# Shaping a nanobody against a Bradyrhizobium Rap1a domain protein

The target is a Rap1a immunity protein domain-containing protein from Bradyrhizobium sp.

Target sequence: MIKSPGIAIIASITMLPGGLPASDANAQALTVEQFQHPKGERDLNYNKSYLEGIRDGLIAYNMSVEDRLFCLGGMPPLLTFEQASDTLLKWARKRKGDAAGLPLGLALLYSLKESFPCKSPPR

Starting nanobody, numbered sequentially rather than by an antibody scheme: DVQLVESGGGLVQPGGSLRLSCAASESSSTGGLSAWYRQGPGEQRELVAVITAAGTTGYADSVKGRFTISRDNAKNMVYLLMSNLRPEDTAVYYCNRGGSIPWGQGTQVTVSS

Here is the predicted structure of the unmutated complex.
Amino acid sequence: MIKSPGIAIIASITMLPGGLPASDANAQALTVEQFQHPKGERDLNYNKSYLEGIRDGLIAYNMSVEDRLFCLGGMPPLLTFEQASDTLLKWARKRKGDAAGLPLGLALLYSLKESFPCKSPPR
Amino acid sequence: DVQLVESGGGLVQPGGSLRLSCAASESSSTGGLSAWYRQGPGEQRELVAVITAAGTTGYADSVKGRFTISRDNAKNMVYLLMSNLRPEDTAVYYCNRGGSIPWGQGTQVTVSS
């Protein structure tokens, strides 16, 4: 007769936690090194979309907080892919490989903070 | 190529409301950040509001609490609901996606008593 519905329930429970890895946000993060060394056109296209997504998220977050993380000034913040990429890559080159393992999102944030610092009145 | 067309501008009294629309001729451009900018008389173009594909929003300090950006991904539309309008909101309003150039013609908003 039919006697194994309990096995399917157990298998379903054990499969689900492994299939939804939302707990490790950096497990799939693109690194600075991976961005610097694409291996063909698929990587170039993926890297572009990835950087554009991070750029958009950082700009939106930065506009939503009172204490800005970076300040684009009175100029319209027209960060094309090329502008964001050049900012990040210049920043990474100054660090002489120390940034290679950083998630791209953190590297972009730090590069924007350095290139577009918020006003700080000197004393 | 995708064209973005702004509409919904007009003349309105202080305290009034307007809804701006940004239509795309195709859905294929970037799926990323959408934004509204404005340029007042004799001023540089400034970023007013942004919305990501996931729906995260950000606003310039001058419009927080008065303006609401939204999007309809199925229709590839972006909106700007402007409430409690003030004379200093008078500008040409432009939509943009991913920092694309060139700018469209924009839509004029005039707030005058």
């Amino acid at each position: 007769m039919i006697k194994s519905p309990g096995i399917a329930i157990i298998a379903s429970i054990t499969m689900l936690p492994g299939g939804l890895p939302a707990s490790d946000a950096n497990a799939q993060a693109l690194t600075v090194e991976q961005f610097q060394h694409p291996k063909g056109e698929r990587d170039l296209n993926y890297n572009k979309s990835y950087l554009e997504g991070i750029r958009d998220g950082l700009i939106a977050y930065n506009m939503s907080v009172e204490d800005r993380l970076f300040c684009l000034g009175g100029m319209p913040p027209l960060l094309t892919f090329e502008q964001a990429s050049d900012t990040l890559l210049k920043w990474a080159r100054k660090r002489k490989g120390d940034a290679a393992g950083l998630p791209l999102g953190l590297a972009l944030l730090y590069s924007l903070k350095e290139s577009f610092p918020c006003k700080s009145p000197p004393r | 190529d995708v064209q973005l067309v702004e509409s919904g501008g007009g003349l309105v009294q202080p305290g009034g409301s307007l809804r701006l629309s940004c239509a795309a001729s195709e859905s294929s451009s970037t799926g990323g950040l959408s934004a509204w900018y404005r340029q007042g008389p004799g001023e540089q173009r400034e970023l007013v509001a942004v919305i990501t594909a996931a729906g995260t929003t950000g606003y310039a300090d001058s419009v927080k609490g008065r303006f609401t950006i939204s999007r309809d991904n199925a229709k590839n539309m972006v909106y700007l609901l402007m409430s409690n309008l003030r004379p200093e909101d008078t500008a040409v309003y432009y939509c943009n996606r991913g920092g694309s150039i060139p700018w469209g013609q924009g839509t004029q908003v005039t707030v005058s008593s």

Every structure and binding outcome here comes from computation, not measurement.

## The binder's CDR loops

The first variant changes G to S at position 58 and Y to L at position 59, both in CDR2, and G to R at position 98 in CDR3. Together they are a predicted loss for binding. Neither this variant nor the starting design can be placed reliably on the target, so there are no contacts to interpret. The starting design remains the template, the best design so far and the base for each new variant.

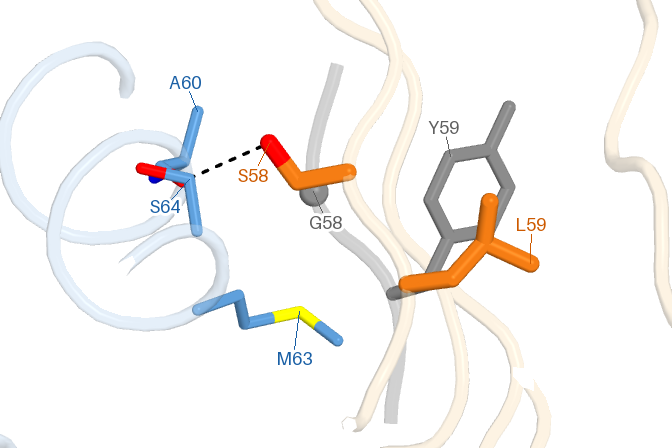
G to S at position 58 and Y to L at position 59, with old side chains gray, new ones orange, and target A60, M63 and S64 blue. Dashes in these pictures mark polar contacts in a single prediction; the description keeps to bonds found in a majority of the models.

The variant with L to F at position 33, in CDR1, is modelled against the target and shows a loss in affinity. An aromatic ring replaces a smaller aliphatic side chain, but the binder's placement is still too uncertain to say why that hurts.

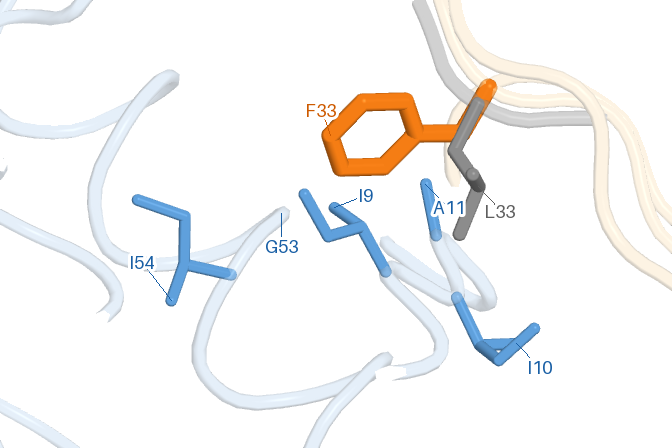
L to F at position 33, with the old binder laid onto the new pose and target I9, I10, G53 and I54 drawn.

The binder is changed from T to M at position 56 in CDR2 and from G to E at position 99 in CDR3. What follows is a large enhancement in predicted binding. A credible complex now appears, with binder M56 resting on the target's helical A60, a natural hydrophobic pairing. Binder E99 looks less comfortable, close to the like charges of target E52 and E82. Neither edit can be credited alone, and both enter the template.

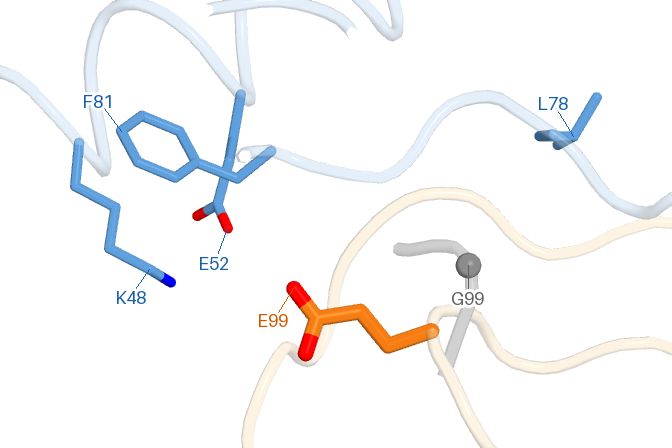
G to E at position 99, with target K48, E52, L78 and F81.

## The helical surface from D56 to M63

The variant with A to T at position 35 in CDR1 and V to L at position 50 in CDR2 loses predicted affinity. Leucine covers target A60 and M63 as valine did, but threonine gives up alanine's faint touch on target L78. Binder L33 also loses its backbone hydrogen bond to target D56 and its packing against L78, suggesting that the added bulk displaces CDR1.

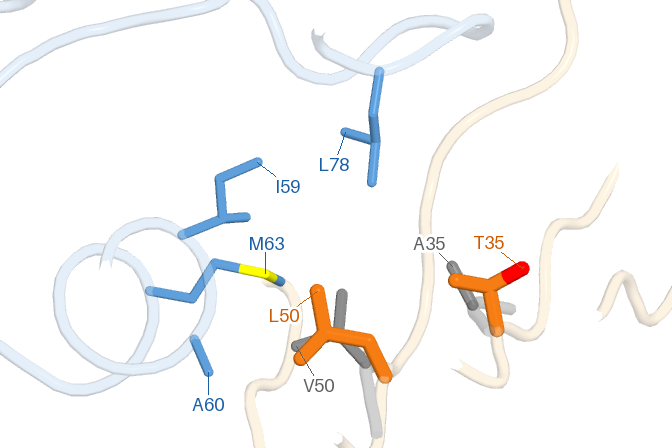
V to L at position 50 and A to T at position 35, with target I59, A60, M63 and L78.

Combining A to L at position 35, G to L at position 58 and E to Y at position 99 is a large loss for modelled binding. The complex is no longer well defined. In the template, A35 grazes target L78 and G58 grazes target A60 and M63, so these sites may have little room for leucine. Removing the acid at 99 does not rescue the combination.

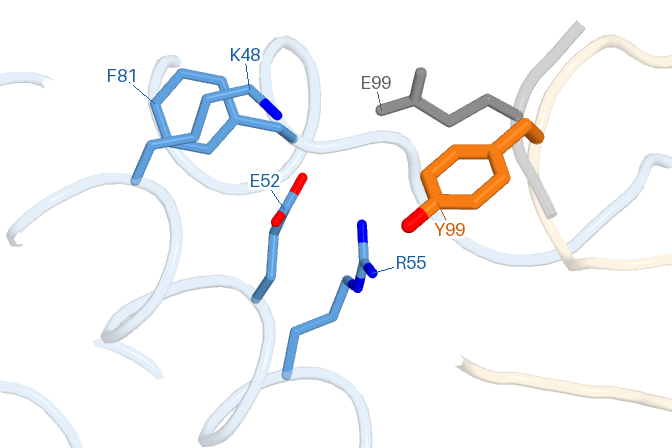
E to Y at position 99, laid onto the template's pose beside target K48, E52, R55 and F81.

With T to S at position 52, in CDR2, the computed result is a loss in affinity. Threonine sits against target D56, whereas serine only brushes D56 and A60. Both carry a hydroxyl, so threonine's extra methyl group probably supplies the useful packing.

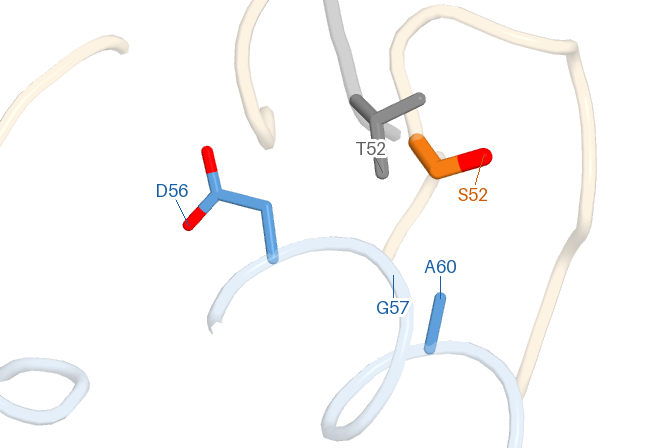
T to S at position 52, with target D56, G57 and A60.

Changing V to Y at position 50 and Y to L at position 59 brings a severe impairment in predicted binding. The template's V50 lies on target A60 and M63, with its Y59 just reaching M63, but the variant finds no convincing fit. Tyrosine may be too large for valine's place, though the edit at 59 could also contribute.

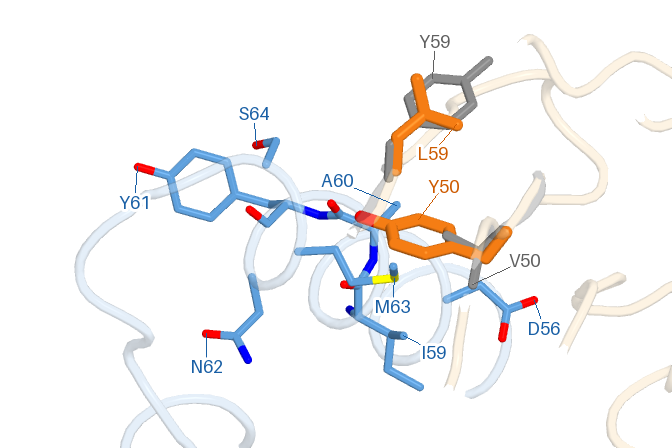
V to Y at position 50 and Y to L at position 59, laid onto the template's pose near target I59, A60 and M63.

The variant carrying L to I at position 33 and V to I at position 50 loses much of its predicted affinity. Binder L33 had nestled against target D56, I59 and L78, and binder V50 against A60 and M63. Both edits conserve hydrophobicity, yet no dependable pose remains, which suggests that shape matters too.

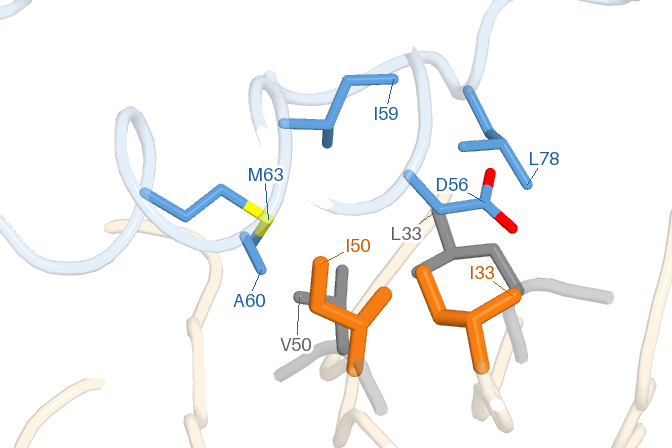
V to I at position 50 and L to I at position 33, with target D56, I59, A60, M63 and L78.

Together, G to D at position 32, A to V at position 35 and N to H at position 96 are a large predicted loss for binding. The binder's placement becomes uncertain. Its G32 had skimmed target D56, so an aspartate there might be repelled. Valine adds bulk near target L78, while binder N96 had no lasting contact to lose.

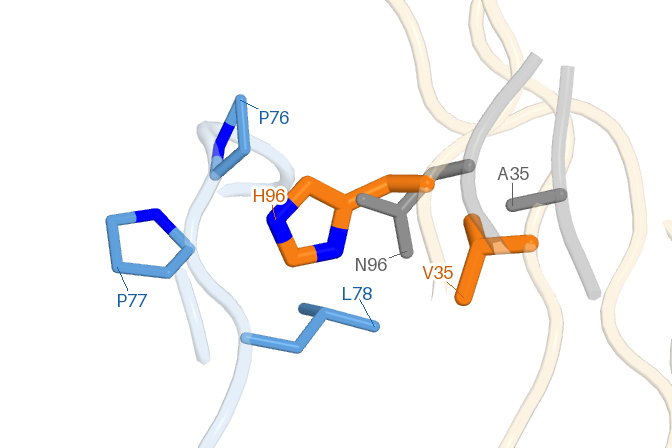
N to H at position 96 and A to V at position 35, with target P76, P77 and L78.

Modelled on its own, L to I at position 33 gives a large loss in affinity. Isoleucine keeps the backbone hydrogen bond to target D56 and the packing against D56, I59 and L78, so the contacts do not explain the drop. Branching closer to the backbone may suit this loop poorly.

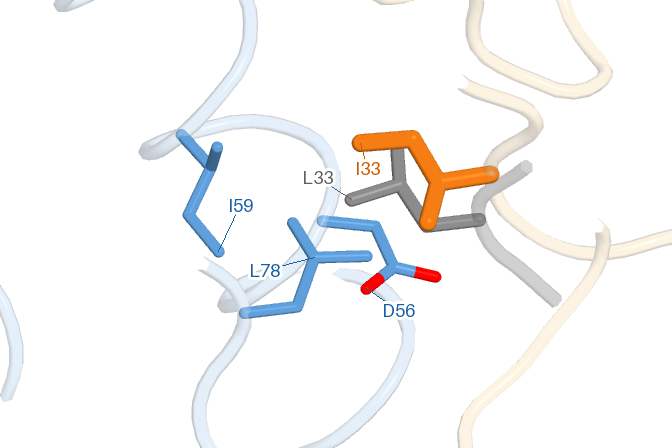
L to I at position 33, with target D56, I59 and L78.

The binder next takes L to H at position 33, T to N at position 52 and N to M at position 96. Predicted binding is heavily impaired, and no trustworthy complex emerges. Histidine puts a polar ring where leucine met target I59 and L78, and asparagine replaces the threonine that lay against target D56. Either could be costly, and the effect of the edit at 96 cannot be separated.

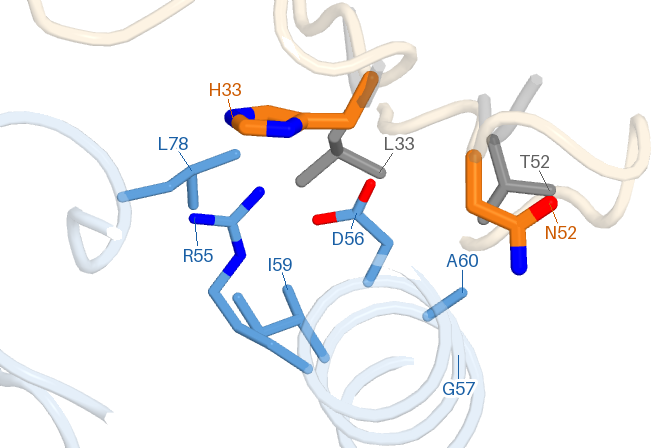
L to H at position 33 and T to N at position 52, laid onto the template's pose near target D56, I59 and L78.

## The charged patch at E52 and R55, and its neighbors

The variant with T to S at position 30, E to P at position 99 and I to D at position 101 loses computed affinity. Proline trades the like-charge neighbors of binder E99 for packing on target P77 and T80, and binder S30 gains a light touch on target E52 and R55. Position 101 makes no consistent contact before or after. These apparently harmless changes leave the loss unexplained.

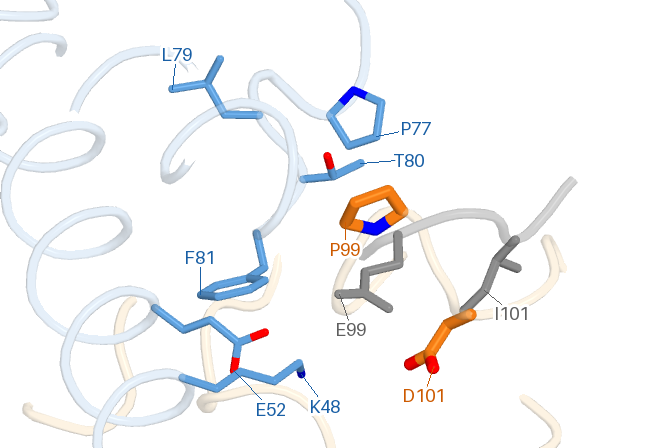
E to P at position 99 and I to D at position 101, with target E52, P77 and T80.

The set of L to Y at position 33, M to F at position 56 and Y to V at position 59 is a large loss for predicted binding. The variant has no clear docking position. Rigid rings may fit poorly where leucine met target D56, I59 and L78 and methionine met target A60, while valine may fall short of target M63.

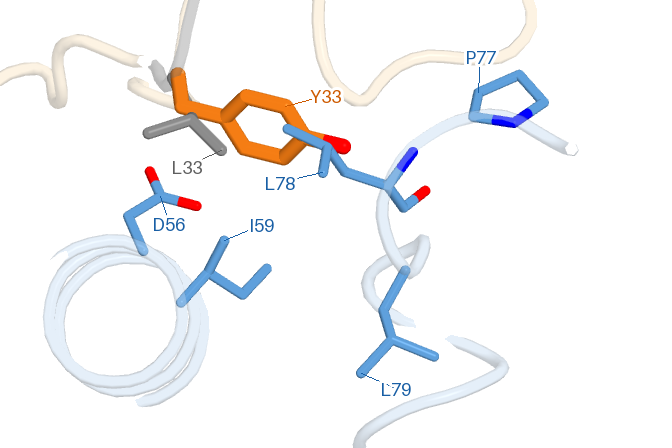
L to Y at position 33, laid onto the template's pose beside target D56, I59 and L78.

For E to M at position 99 with S to G at position 100, the prediction is a steep loss in affinity. The acid near target E52 and E82 is gone, but so is any reliable pose. Binder S100 had no stable contact, so glycine might act by loosening CDR3. Once again, a variant without E99 fares worse, although other edits cloud the cause.

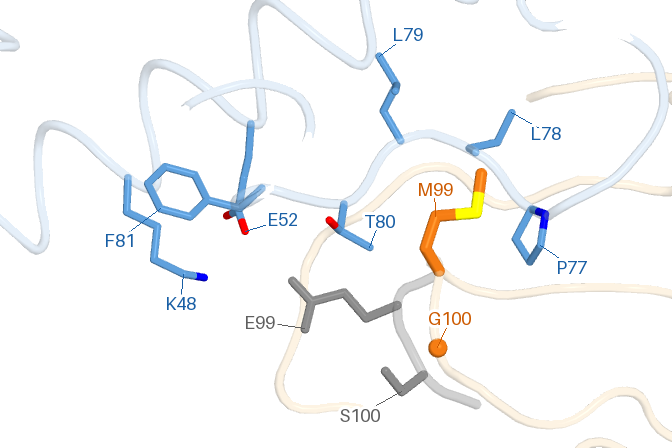
E to M at position 99 and S to G at position 100, laid onto the template's pose near target E52, P77 and T80.

The binder is changed by T to S at position 30, M to I at position 56 and E to D at position 99. The expected consequence is impaired binding. Aspartate forms a salt bridge with target R55 while staying near E52, and position 30 remains uninvolved. However, isoleucine only grazes target A60, and binder T52 stops packing on target D56. The lost CDR2 packing may outweigh the new charge pair.

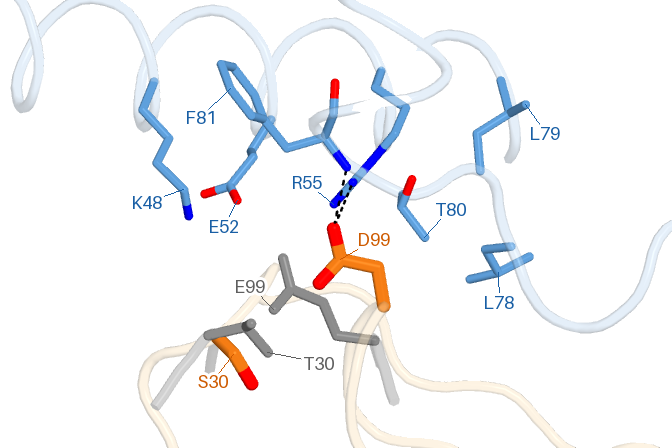
E to D at position 99 and T to S at position 30, with target E52, R55 and T80.

## Around I59, M63 and the L78 loop

The variant with L to Q at position 33, A to D at position 35 and G to F at position 58 loses predicted affinity sharply. Its position on the target is unresolved. Glutamine and aspartate bring polarity to sites that faced the target's hydrophobic I59 and L78, and phenylalanine may crowd target A60 and M63, which glycine only brushed.

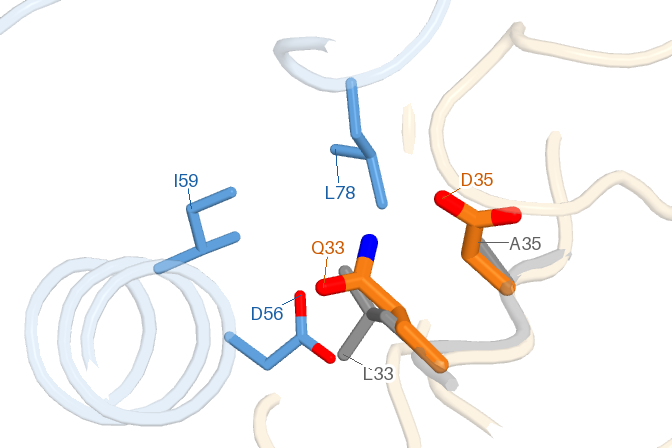
L to Q at position 33 and A to D at position 35, laid onto the template's pose near target D56, I59 and L78.

Y to H at position 59 is a predicted gain for binding. Both rings make only glancing contact with target M63, so the contacts offer no explanation. The smaller, more polar histidine may simply sit better at the edge of the interface. It joins the template.

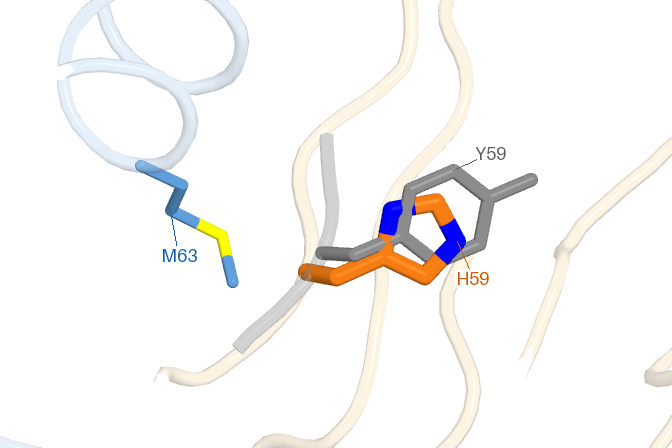
Y to H at position 59, with target M63.

The variant with S to I at position 28, L to M at position 33 and G to Y at position 98 shows a gain in modelled affinity. Where glycine made no persistent contact, binder Y98 lies against target I59 and L78 and hydrogen bonds to the backbone of target P77 and L79. Tyrosine suits such a site, offering both a broad hydrophobic face and hydrogen bonding capacity.

Binder M33 keeps leucine's packing on target D56 and I59 but not its backbone hydrogen bond, and binder W103 loses its packing on target P76. Position 28 still has no regular partner. Y98 is a plausible source of the gain, but no variant isolates it. All three edits are kept.

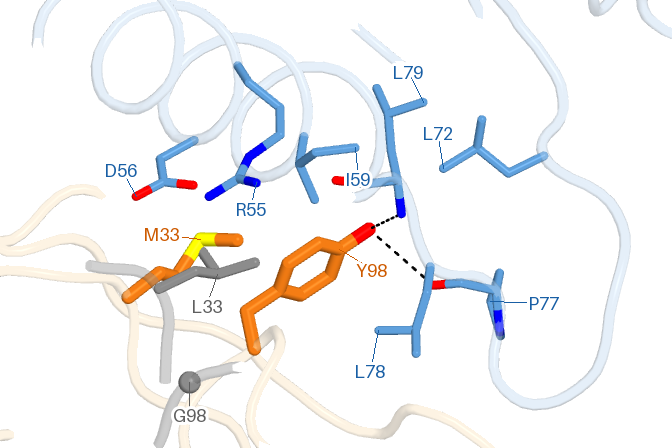
L to M at position 33 and G to Y at position 98, with target D56, I59, P77, L78 and L79.

## The whole interface

This last variant is the best overall and is predicted to bind far better than the start, with a confidently modelled interface. It carries I28, M33, M56, H59, Y98 and E99.

Final sequence: DVQLVESGGGLVQPGGSLRLSCAASESISTGGMSAWYRQGPGEQRELVAVITAAGMTGHADSVKGRFTISRDNAKNMVYLLMSNLRPEDTAVYYCNRYESIPWGQGTQVTVSS

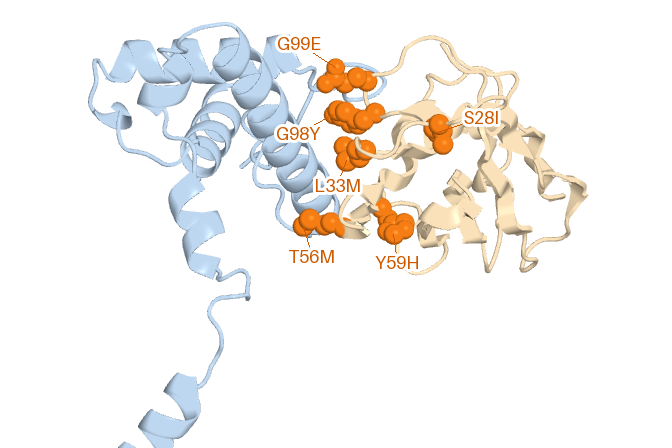
The final complex, with the target pale blue, the binder pale orange and side chains that differ from the start as orange spheres.

The predictions favor a binder that covers the target's helical surface with modest or flexible, largely nonpolar side chains. That means methionine or leucine at 33 against target D56 and I59, valine at 50 against A60 and M63, threonine at 52 against D56, and methionine at 56 against A60 and Y61. At binder position 59, histidine is preferred to tyrosine.

In CDR3, the favored design uses tyrosine at 98 to span target I59 and the L78 loop. Its glutamate at 99 pairs with target R55 and rests on T80, despite nearby E52. The unedited framework makes contacts too: binder Y37, Q44 and L47 cover target M75 through P77, binder D61 forms a salt bridge with target R68, and binder K64 hydrogen bonds to the backbone of target M63.

The clearest things to avoid are isoleucine at 33 and serine at 52, each of which lowers predicted affinity alone. With less certainty, since the evidence comes mostly from combined edits, the predictions also disfavor rings or polar side chains at 33, added bulk at 35, 50 and 58, and replacing the glutamate at 99.